Interviewer: We start with a minibinder of 83 residues against an Lsr2 family protein from Nocardioides.

Target: MAQRVITQLVDDITGEDIADGKGETVTYSLDGQQYSIDLTTKNADKFRGLFQDYIAVSQKQGRKSSTRSSSRTQAAATDGPSAKDLRDWAKSNGLDVPERGRIPQAVRDAFDSAN

Starting design: SPFPSKEELEKFEAILRALYKPAKALFKVAPEKLTPENLEFMRETARNLAKRAPGSAAVQEAARELLRLIDEIEKELKKRKNS

Co-folded model of the target and the binder:
């Protein structure tokens, strides 16, 4: 007895089932988030073409990679825990941290590992 | 057919943003890339997603915003052609 698994794609725009072999999944990123969209080949070509035109007129950013260490400065906007939050966490967890100045990288690494 | 899930509704909003932002930017810097075919594809997308999410105010509003933008682009491009 043999089993076969068939994956049925649905066009994410129209909501219609996509015939076998007539669809594809397109991935894209916007505002730092990655998305995927399942489309008929026809709609995928249109979507991809418009998005490529947008990319072509945009200033290209470097690839997000594991070798790139960022977050050197938290200027006007902060996306992660503040220095005060890190100190409070470190004290609650028994870590030595200065009351003033920059938070040691070891404390930041410990926070990231625990959370 | 069932209502779209929360995750599907978030995907619909993301699709609409992925069309809105590039269209606005292209109109500003490279309007020749906004062909009638591209504009119609974006319009059809907004209409389809709004139809699939009648109970989502967020999707409905995002779709309306995209449609208004496309209408403005088409009017402006028609003026430039006729001038």
């Amino acid at each position: 007895m043999a089993q076969r698994v068939i994956t049925q794609l649905v066009d994410d725009i129209t909501g219609e089932d996509i015939a076998d072999g007539k669809g594809e999944t397109v991935t894209y990123s916007l505002d730092g988030q990655q998305y995927s969209i399942d489309l008929t080949t026809k709609n995928a070509d249109k979507f991809r073409g418009l998005f490529q035109d947008y990319i072509a007129v945009s200033q290209k950013q470097g690839r997000k990679s594991s070798t790139r260490s960022s977050s050197r400065t938290q200027a006007a906007a902060t996306d992660g825990p503040s220095a005060k939050d890190l100190r409070d966490w470190a004290k609650s967890n028994g870590l030595d941290v200065p009351e003033r100045g920059r938070i040691p990288q070891a404390v930041r690494d410990a926070f990231d590992s625990a959370n | 057919s069932p209502f779209p899930s929360k995750e599907e509704l978030e995907k619909f909003e993301a699709i609409l943003r992925a069309l809105y932002k590039p269209a606005k930017a292209l109109f500003k810097v490279a309007p020749e890339k906004l062909t009638p075919e591209n504009l119609e594809f974006m319009r059809e997308t907004a209409r389809n997603l709004a139809k699939r999410a009648p109970g989502s105010a967020a999707v409905q509003e995002a779709a309306r915003e995209l449609l208004r933008l496309i209408d403005e682009i088409e009017k402006e491009l028609k003026k430039r052609k006729n001038s």

How does it sit?

Designer: Everything here, structures and outcomes alike, is computed rather than measured in an assay. The binder's first helix runs from a salt bridge with target Asp12, across Tyr35, Tyr28 and Phe47, to Tyr54 and Val57. Its second helix covers target Leu50 and the loop around Ile13.

Interviewer: What happens when the binder changes proline 22 to glycine and arginine 52 to glutamate?

Designer: Predicted affinity decreases sharply, and no reliable pose emerges. Pro22 rests on target Tyr54, and Arg52 hydrogen-bonds to the target's Asp12 backbone. Glycine removes packing surface, while glutamate brings negative charge to an acidic loop. Either could be responsible.

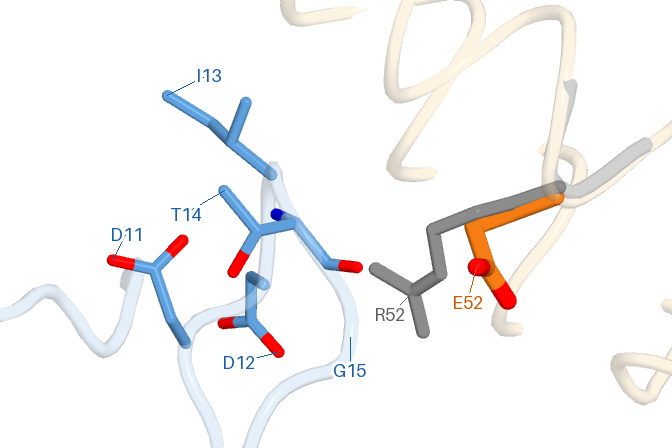
Arginine 52 to glutamate, laid onto the earlier pose near target Asp12 and Thr14, with old side chains gray, new ones orange and target residues blue. These views use one predicted model apiece and draw its polar contacts as dashes; the description keeps to bonds found in a majority of the models.

Interviewer: And proline 22 to isoleucine, lysine 33 to leucine and lysine 51 to arginine?

Designer: Predicted affinity is essentially unchanged, so the starting design stays. Ile22 extends its reach from target Tyr54 to Leu50 and Phe51, Leu33 still meets target Asp53, and position 51 has no lasting contact. Losses elsewhere, including binder Arg17's hydrogen bond to target Tyr35, may offset the gain.

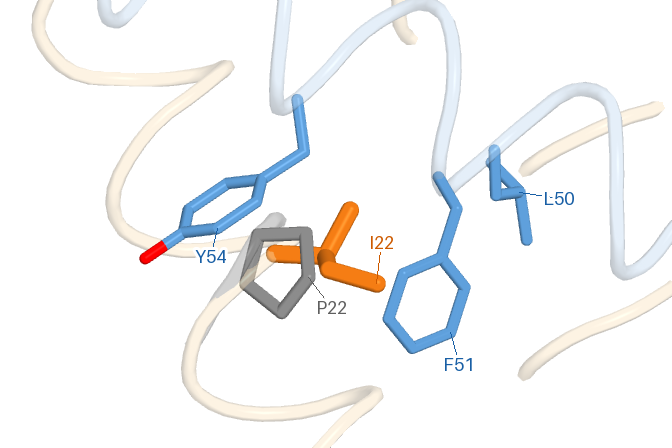
Proline 22 to isoleucine, with target Leu50, Phe51 and Tyr54.

Interviewer: Suppose proline 22 to isoleucine comes with leucine 26 to isoleucine and lysine 28 to arginine.

Designer: The modelled interface improves, making this the best design so far. Ile22 again covers three hydrophobic target residues, a natural setting for a branched nonpolar side chain. Ile26 keeps target Asp53 and Tyr54 but loses Val57, Arg28 has no steady partner, and Arg17's hydrogen bond disappears. Since Ile22 brought no net gain before, its companions seem to matter.

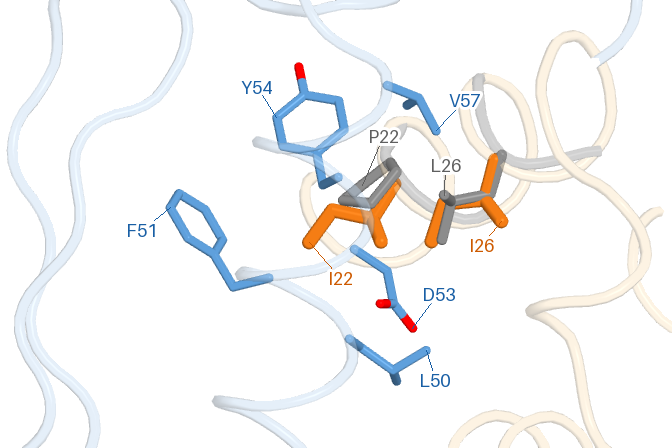
Leucine 26 to isoleucine and proline 22 to isoleucine near target Leu50, Tyr54 and Val57, with the old binder laid onto the new pose.

Interviewer: From there, what about lysine 6 to alanine, phenylalanine 12 to methionine, lysine 21 to valine and isoleucine 26 to leucine?

Designer: That variant is a poorer predicted binder, and its pose shifts. Lys21 lies against target Leu30 and pairs with Asp31. Valine, short and uncharged, does neither and meets target Tyr54 instead, which may explain the decline. Leu26 trades Tyr54 for Val57, while positions 6 and 12 have little contact to lose.

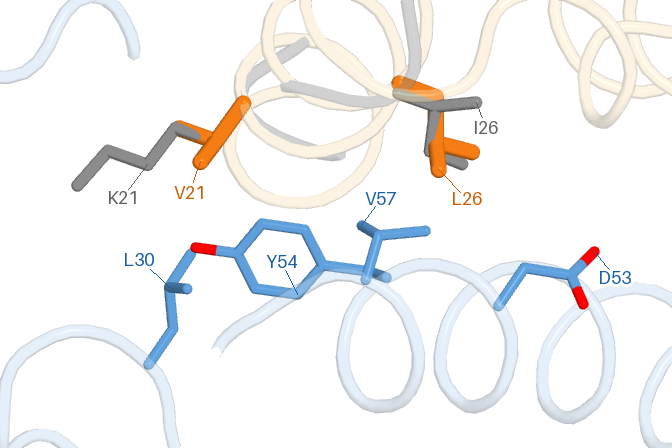
Isoleucine 26 to leucine and lysine 21 to valine near target Leu30, Tyr54 and Val57, with the old binder laid onto the new pose.

Interviewer: How about asparagine 38 to proline, phenylalanine 41 to tryptophan, glutamate 61 to arginine and isoleucine 70 to valine?

Designer: Predicted affinity increases, and all four carry forward. Trp41 keeps phenylalanine's packing against target Ile13, Lys46, Phe47 and Leu50, and adds a hydrogen bond to Asn43, something its ring NH makes possible. Binder Glu37 also gains a salt bridge with target Lys46. Pro38 retains the Leu50 contact, and positions 61 and 70 stay off the interface. Tryptophan is a plausible contributor, though it isn't isolated.

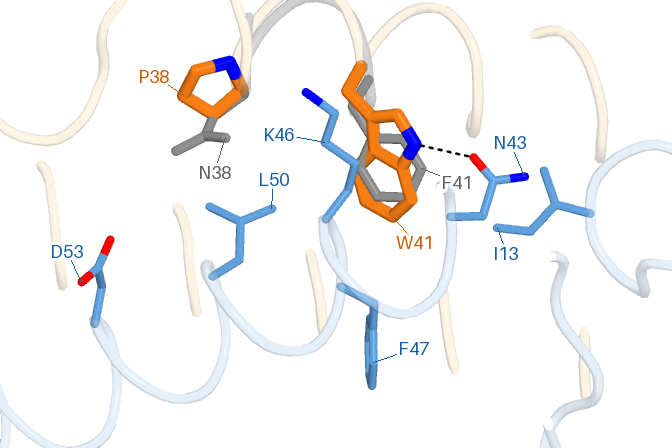
Phenylalanine 41 to tryptophan and asparagine 38 to proline, with target Ile13, Asn43, Lys46, Phe47 and Leu50.

Interviewer: What follows from arginine 28 to threonine and tryptophan 41 to aspartate?

Designer: The modelled interface deteriorates severely, leaving no dependable pose. Arg28 only grazes target Gln61, whereas Trp41 touches five target residues. A small charged side chain on that largely nonpolar patch is the likelier cause.

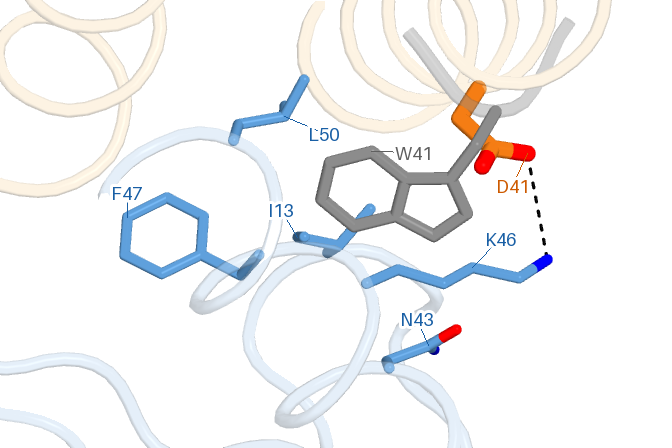
Tryptophan 41 to aspartate, with target Ile13, Asn43, Phe47 and Leu50.

Interviewer: And tryptophan 41 to aspartate alongside alanine 30 to lysine and arginine 52 to tyrosine?

Designer: This is a far poorer predicted binder, also without a trustworthy pose. Ala30 only brushes target Val57, but Trp41 and Arg52 both hold the region around target Ile13. Asp41 recurs, which strengthens the suspicion against it, although losing Arg52 could contribute.

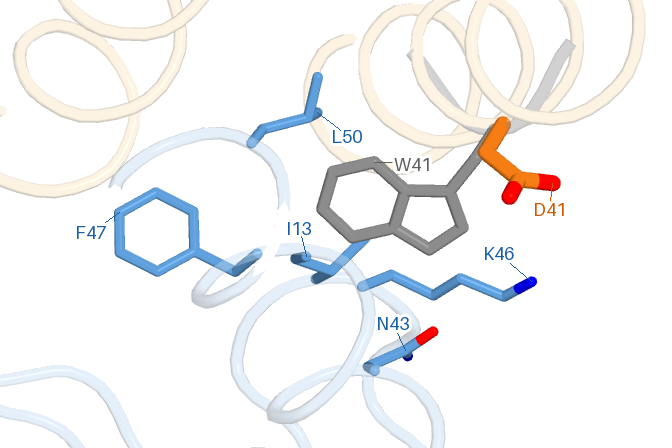
Tryptophan 41 to aspartate, laid onto the earlier pose near target Ile13, Phe47 and Leu50.

Interviewer: What about lysine 11 to arginine, isoleucine 22 to glutamine and glutamate 37 to asparagine?

Designer: Together they are expected to reduce affinity greatly, and the binder's placement becomes uncertain. Glutamine would put a polar amide against the target's hydrophobic Leu50 and Phe51. Asparagine cannot keep the salt bridge to target Lys46, though arginine could in principle still pair with target Asp12. Their effects can't be separated.

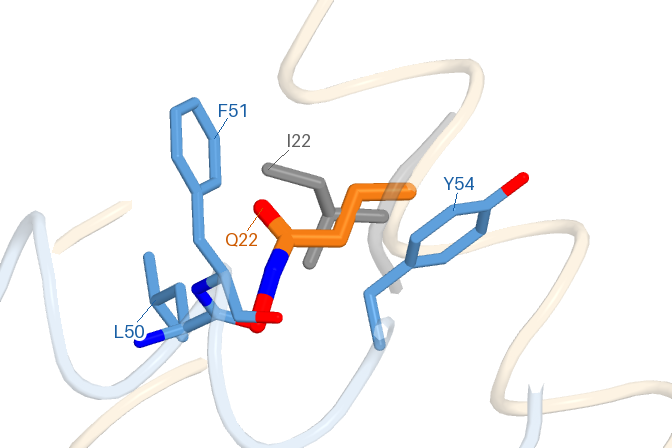
Isoleucine 22 to glutamine, with target Leu50, Phe51 and Tyr54.

Interviewer: Take phenylalanine 12 to leucine, arginine 28 to histidine and valine 29 to phenylalanine.

Designer: Predicted affinity decreases. Phe29 keeps target Val57 but loses Gln61, so extra bulk seems to buy nothing. His28 meets target Trp89, outside the main site, and position 12 still just skims target Asp12. These contacts don't clearly explain the drop.

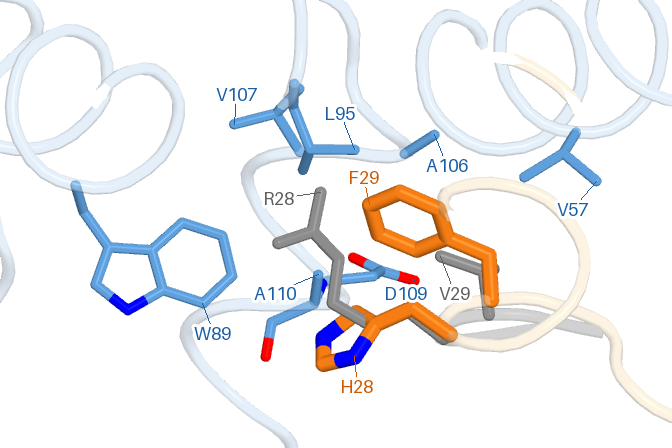
Valine 29 to phenylalanine and arginine 28 to histidine near target Val57 and Trp89, with the old binder laid onto the new pose.

Interviewer: And alanine 18 to methionine, arginine 28 to tyrosine and arginine 52 to glutamate?

Designer: They are predicted to destabilize the complex badly, with no convincing pose. Ala18 sits close to target Tyr28 and Leu30, where methionine may lack room. Arg28 has little contact to give up, but Glu52 again puts an acid by the acidic loop, so crowding is only one possibility.

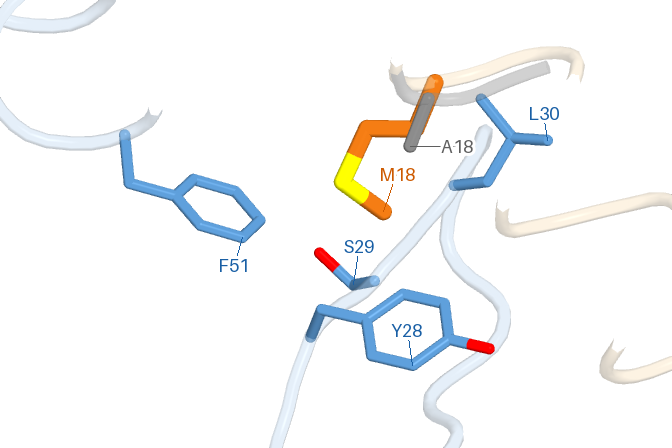
Alanine 18 to methionine, with target Tyr28, Leu30 and Phe51.

Interviewer: What do alanine 18 to serine and leucine 19 to valine do?

Designer: This pair is expected to enhance affinity and becomes the best design so far. Serine stays small while adding a hydroxyl, and it both packs and hydrogen-bonds with target Tyr28. The shorter Val19 nearly loses target Phe47, yet binder Asn48 and Arg52 pick up contact with target Thr14. The binder may be settling a little differently.

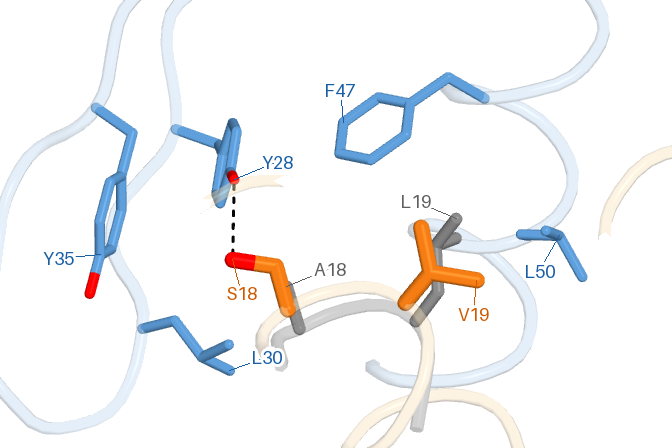
Alanine 18 to serine and leucine 19 to valine, with target Tyr28, Leu30 and Phe47.

Interviewer: How does serine 18 to proline fare with alanine 30 to leucine?

Designer: Predicted affinity falls steeply, and no pose is credible. Proline lacks the hydroxyl that bonds to target Tyr28 and tends to disrupt a helix from within. Leu30 also adds bulk where alanine just reaches target Val57.

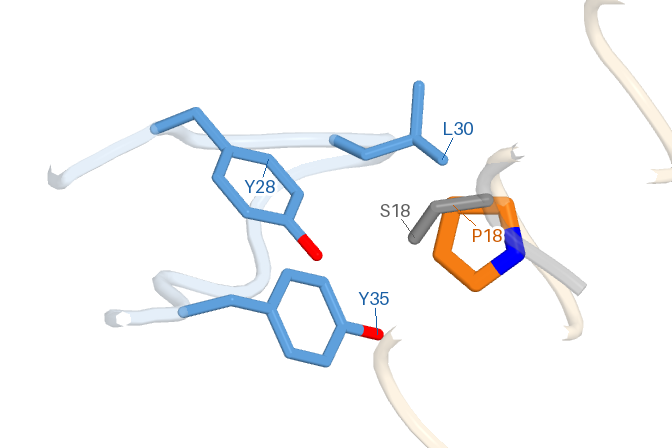
Serine 18 to proline, with target Tyr28, Leu30 and Tyr35.

Interviewer: And serine 18 to alanine, arginine 28 to lysine and lysine 78 to glutamate?

Designer: The modelled interface deteriorates. Ala18 loses the hydrogen bond and only grazes target Tyr28, while binder Ile26 loses target Tyr54. Neither Lys28 nor Glu78 holds a contact. That supports a role for serine's hydroxyl without proving it.

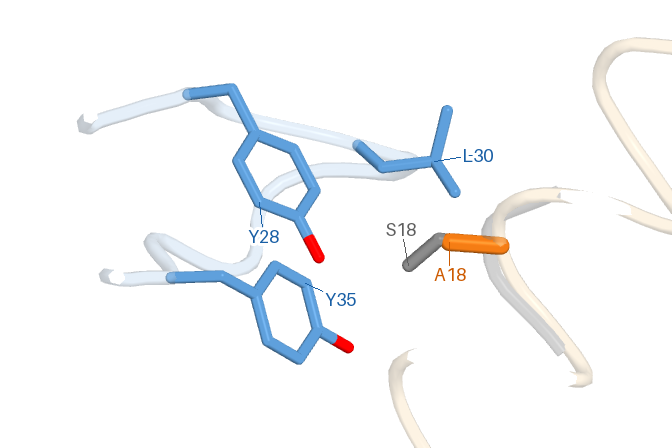
Serine 18 to alanine, with target Tyr28, Leu30 and Tyr35.

Interviewer: What about valine 29 to isoleucine and arginine 52 to lysine?

Designer: It is a much poorer predicted binder. Ile29 keeps target Val57 and Lys60 and adds Gln61. Lys52 retains the bond to the target's Asp12 backbone but loses Thr14 and Gly15. Arginine's broad, flat tip may supply packing that charge alone cannot, though the contacts don't fully explain so large a drop.

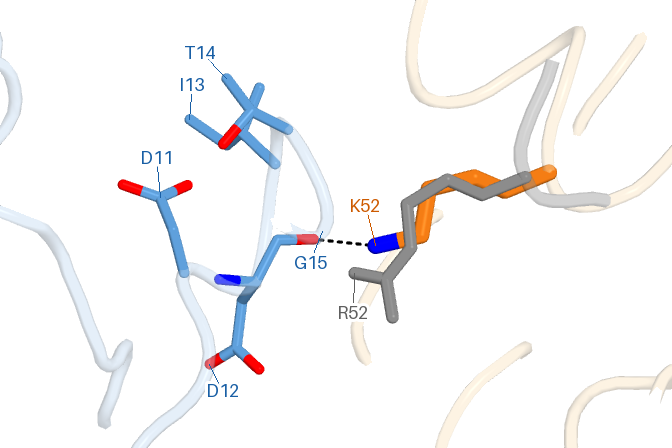
Arginine 52 to lysine, with target Asp12, Thr14 and Gly15.

Interviewer: Consider phenylalanine 12 to tyrosine, lysine 21 to arginine, lysine 33 to arginine and threonine 45 to serine.

Designer: These are expected to reduce affinity, even though Arg33 gains a salt bridge with target Asp53. Arg21 still pairs with target Asp31 but leaves Leu30, and Ser45, lacking threonine's methyl, scarcely reaches target Ile13. Tyr12 remains marginal. Lost packing may outweigh the added charge pair.

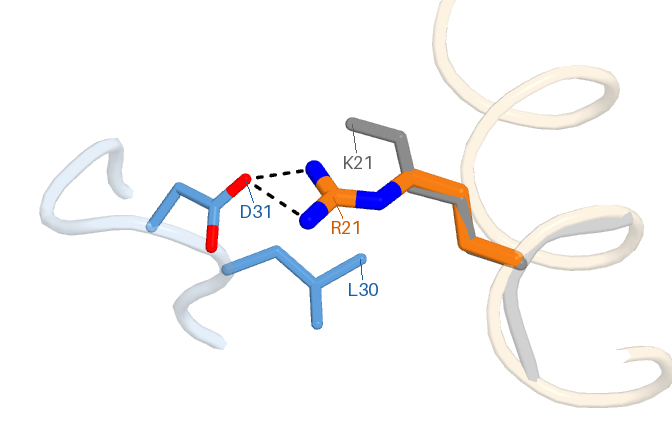
Lysine 21 to arginine, with target Leu30 and Asp31.

Interviewer: And arginine 28 to glutamate, lysine 33 to aspartate and arginine 52 to lysine?

Designer: Predicted affinity decreases. Asp33 sits near the like charge of target Asp53, Glu28 loses the faint touch on target Gln61, and Lys52 again gives up target Thr14 and Gly15. Repulsion and lost packing could both contribute.

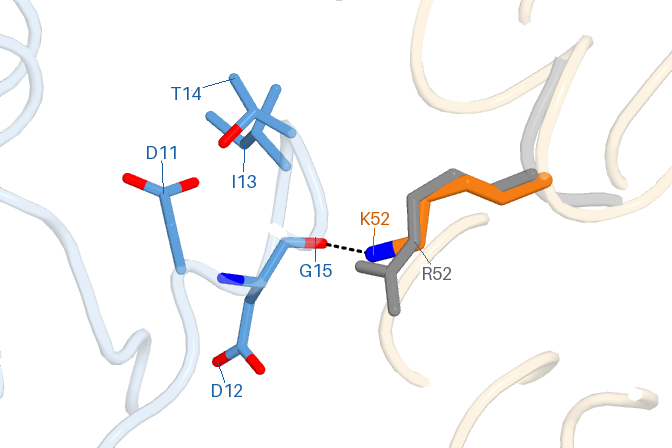
Arginine 52 to lysine, with the target loop from Asp11 to Gly15.

Interviewer: Which design comes out best overall?

Designer: The variant that introduces Ser18 and Val19, which also carries Ile22, Ile26, Arg28, Pro38, Trp41, Arg61 and Val70. It is a far better predicted binder than the start, with a confidently modelled interface.

Final design: SPFPSKEELEKFEAILRSVYKIAKAIFRVAPEKLTPEPLEWMRETARNLAKRAPGSAAVQRAARELLRLVDEIEKELKKRKNS

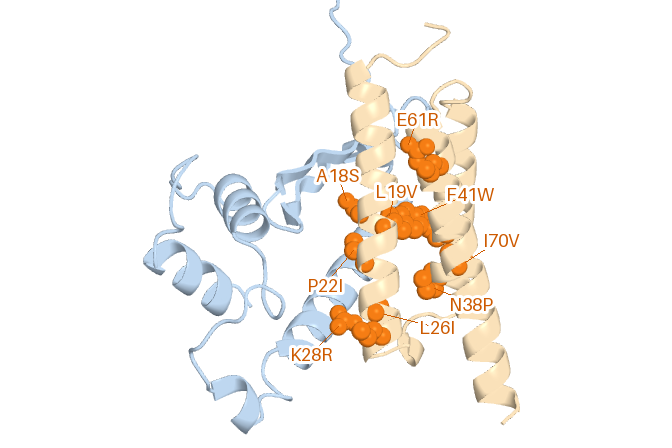
The whole final complex, target pale blue and binder pale orange, with side chains that differ from the start as orange spheres.

Interviewer: So what does this target want from a binder?

Designer: With the caveat that every swap comes in company, the predictions favor hydrophobic coverage around target Phe47, Leu50 and Tyr54. That means isoleucine at binder positions 22 and 26, and tryptophan at 41, which also bonds to target Asn43. Position 18 suits a small hydroxyl facing target Tyr28. Along the target's Ile13 loop, they favor binder Thr45 and Arg52, where even lysine fares worse. Binder Lys11, Lys21 and Glu37 supply salt bridges to target Asp12, Asp31 and Lys46. They disfavor acids at 33, 41 or 52, glycine or glutamine at 22, methionine or proline at 18, and extra bulk at 29 or 30.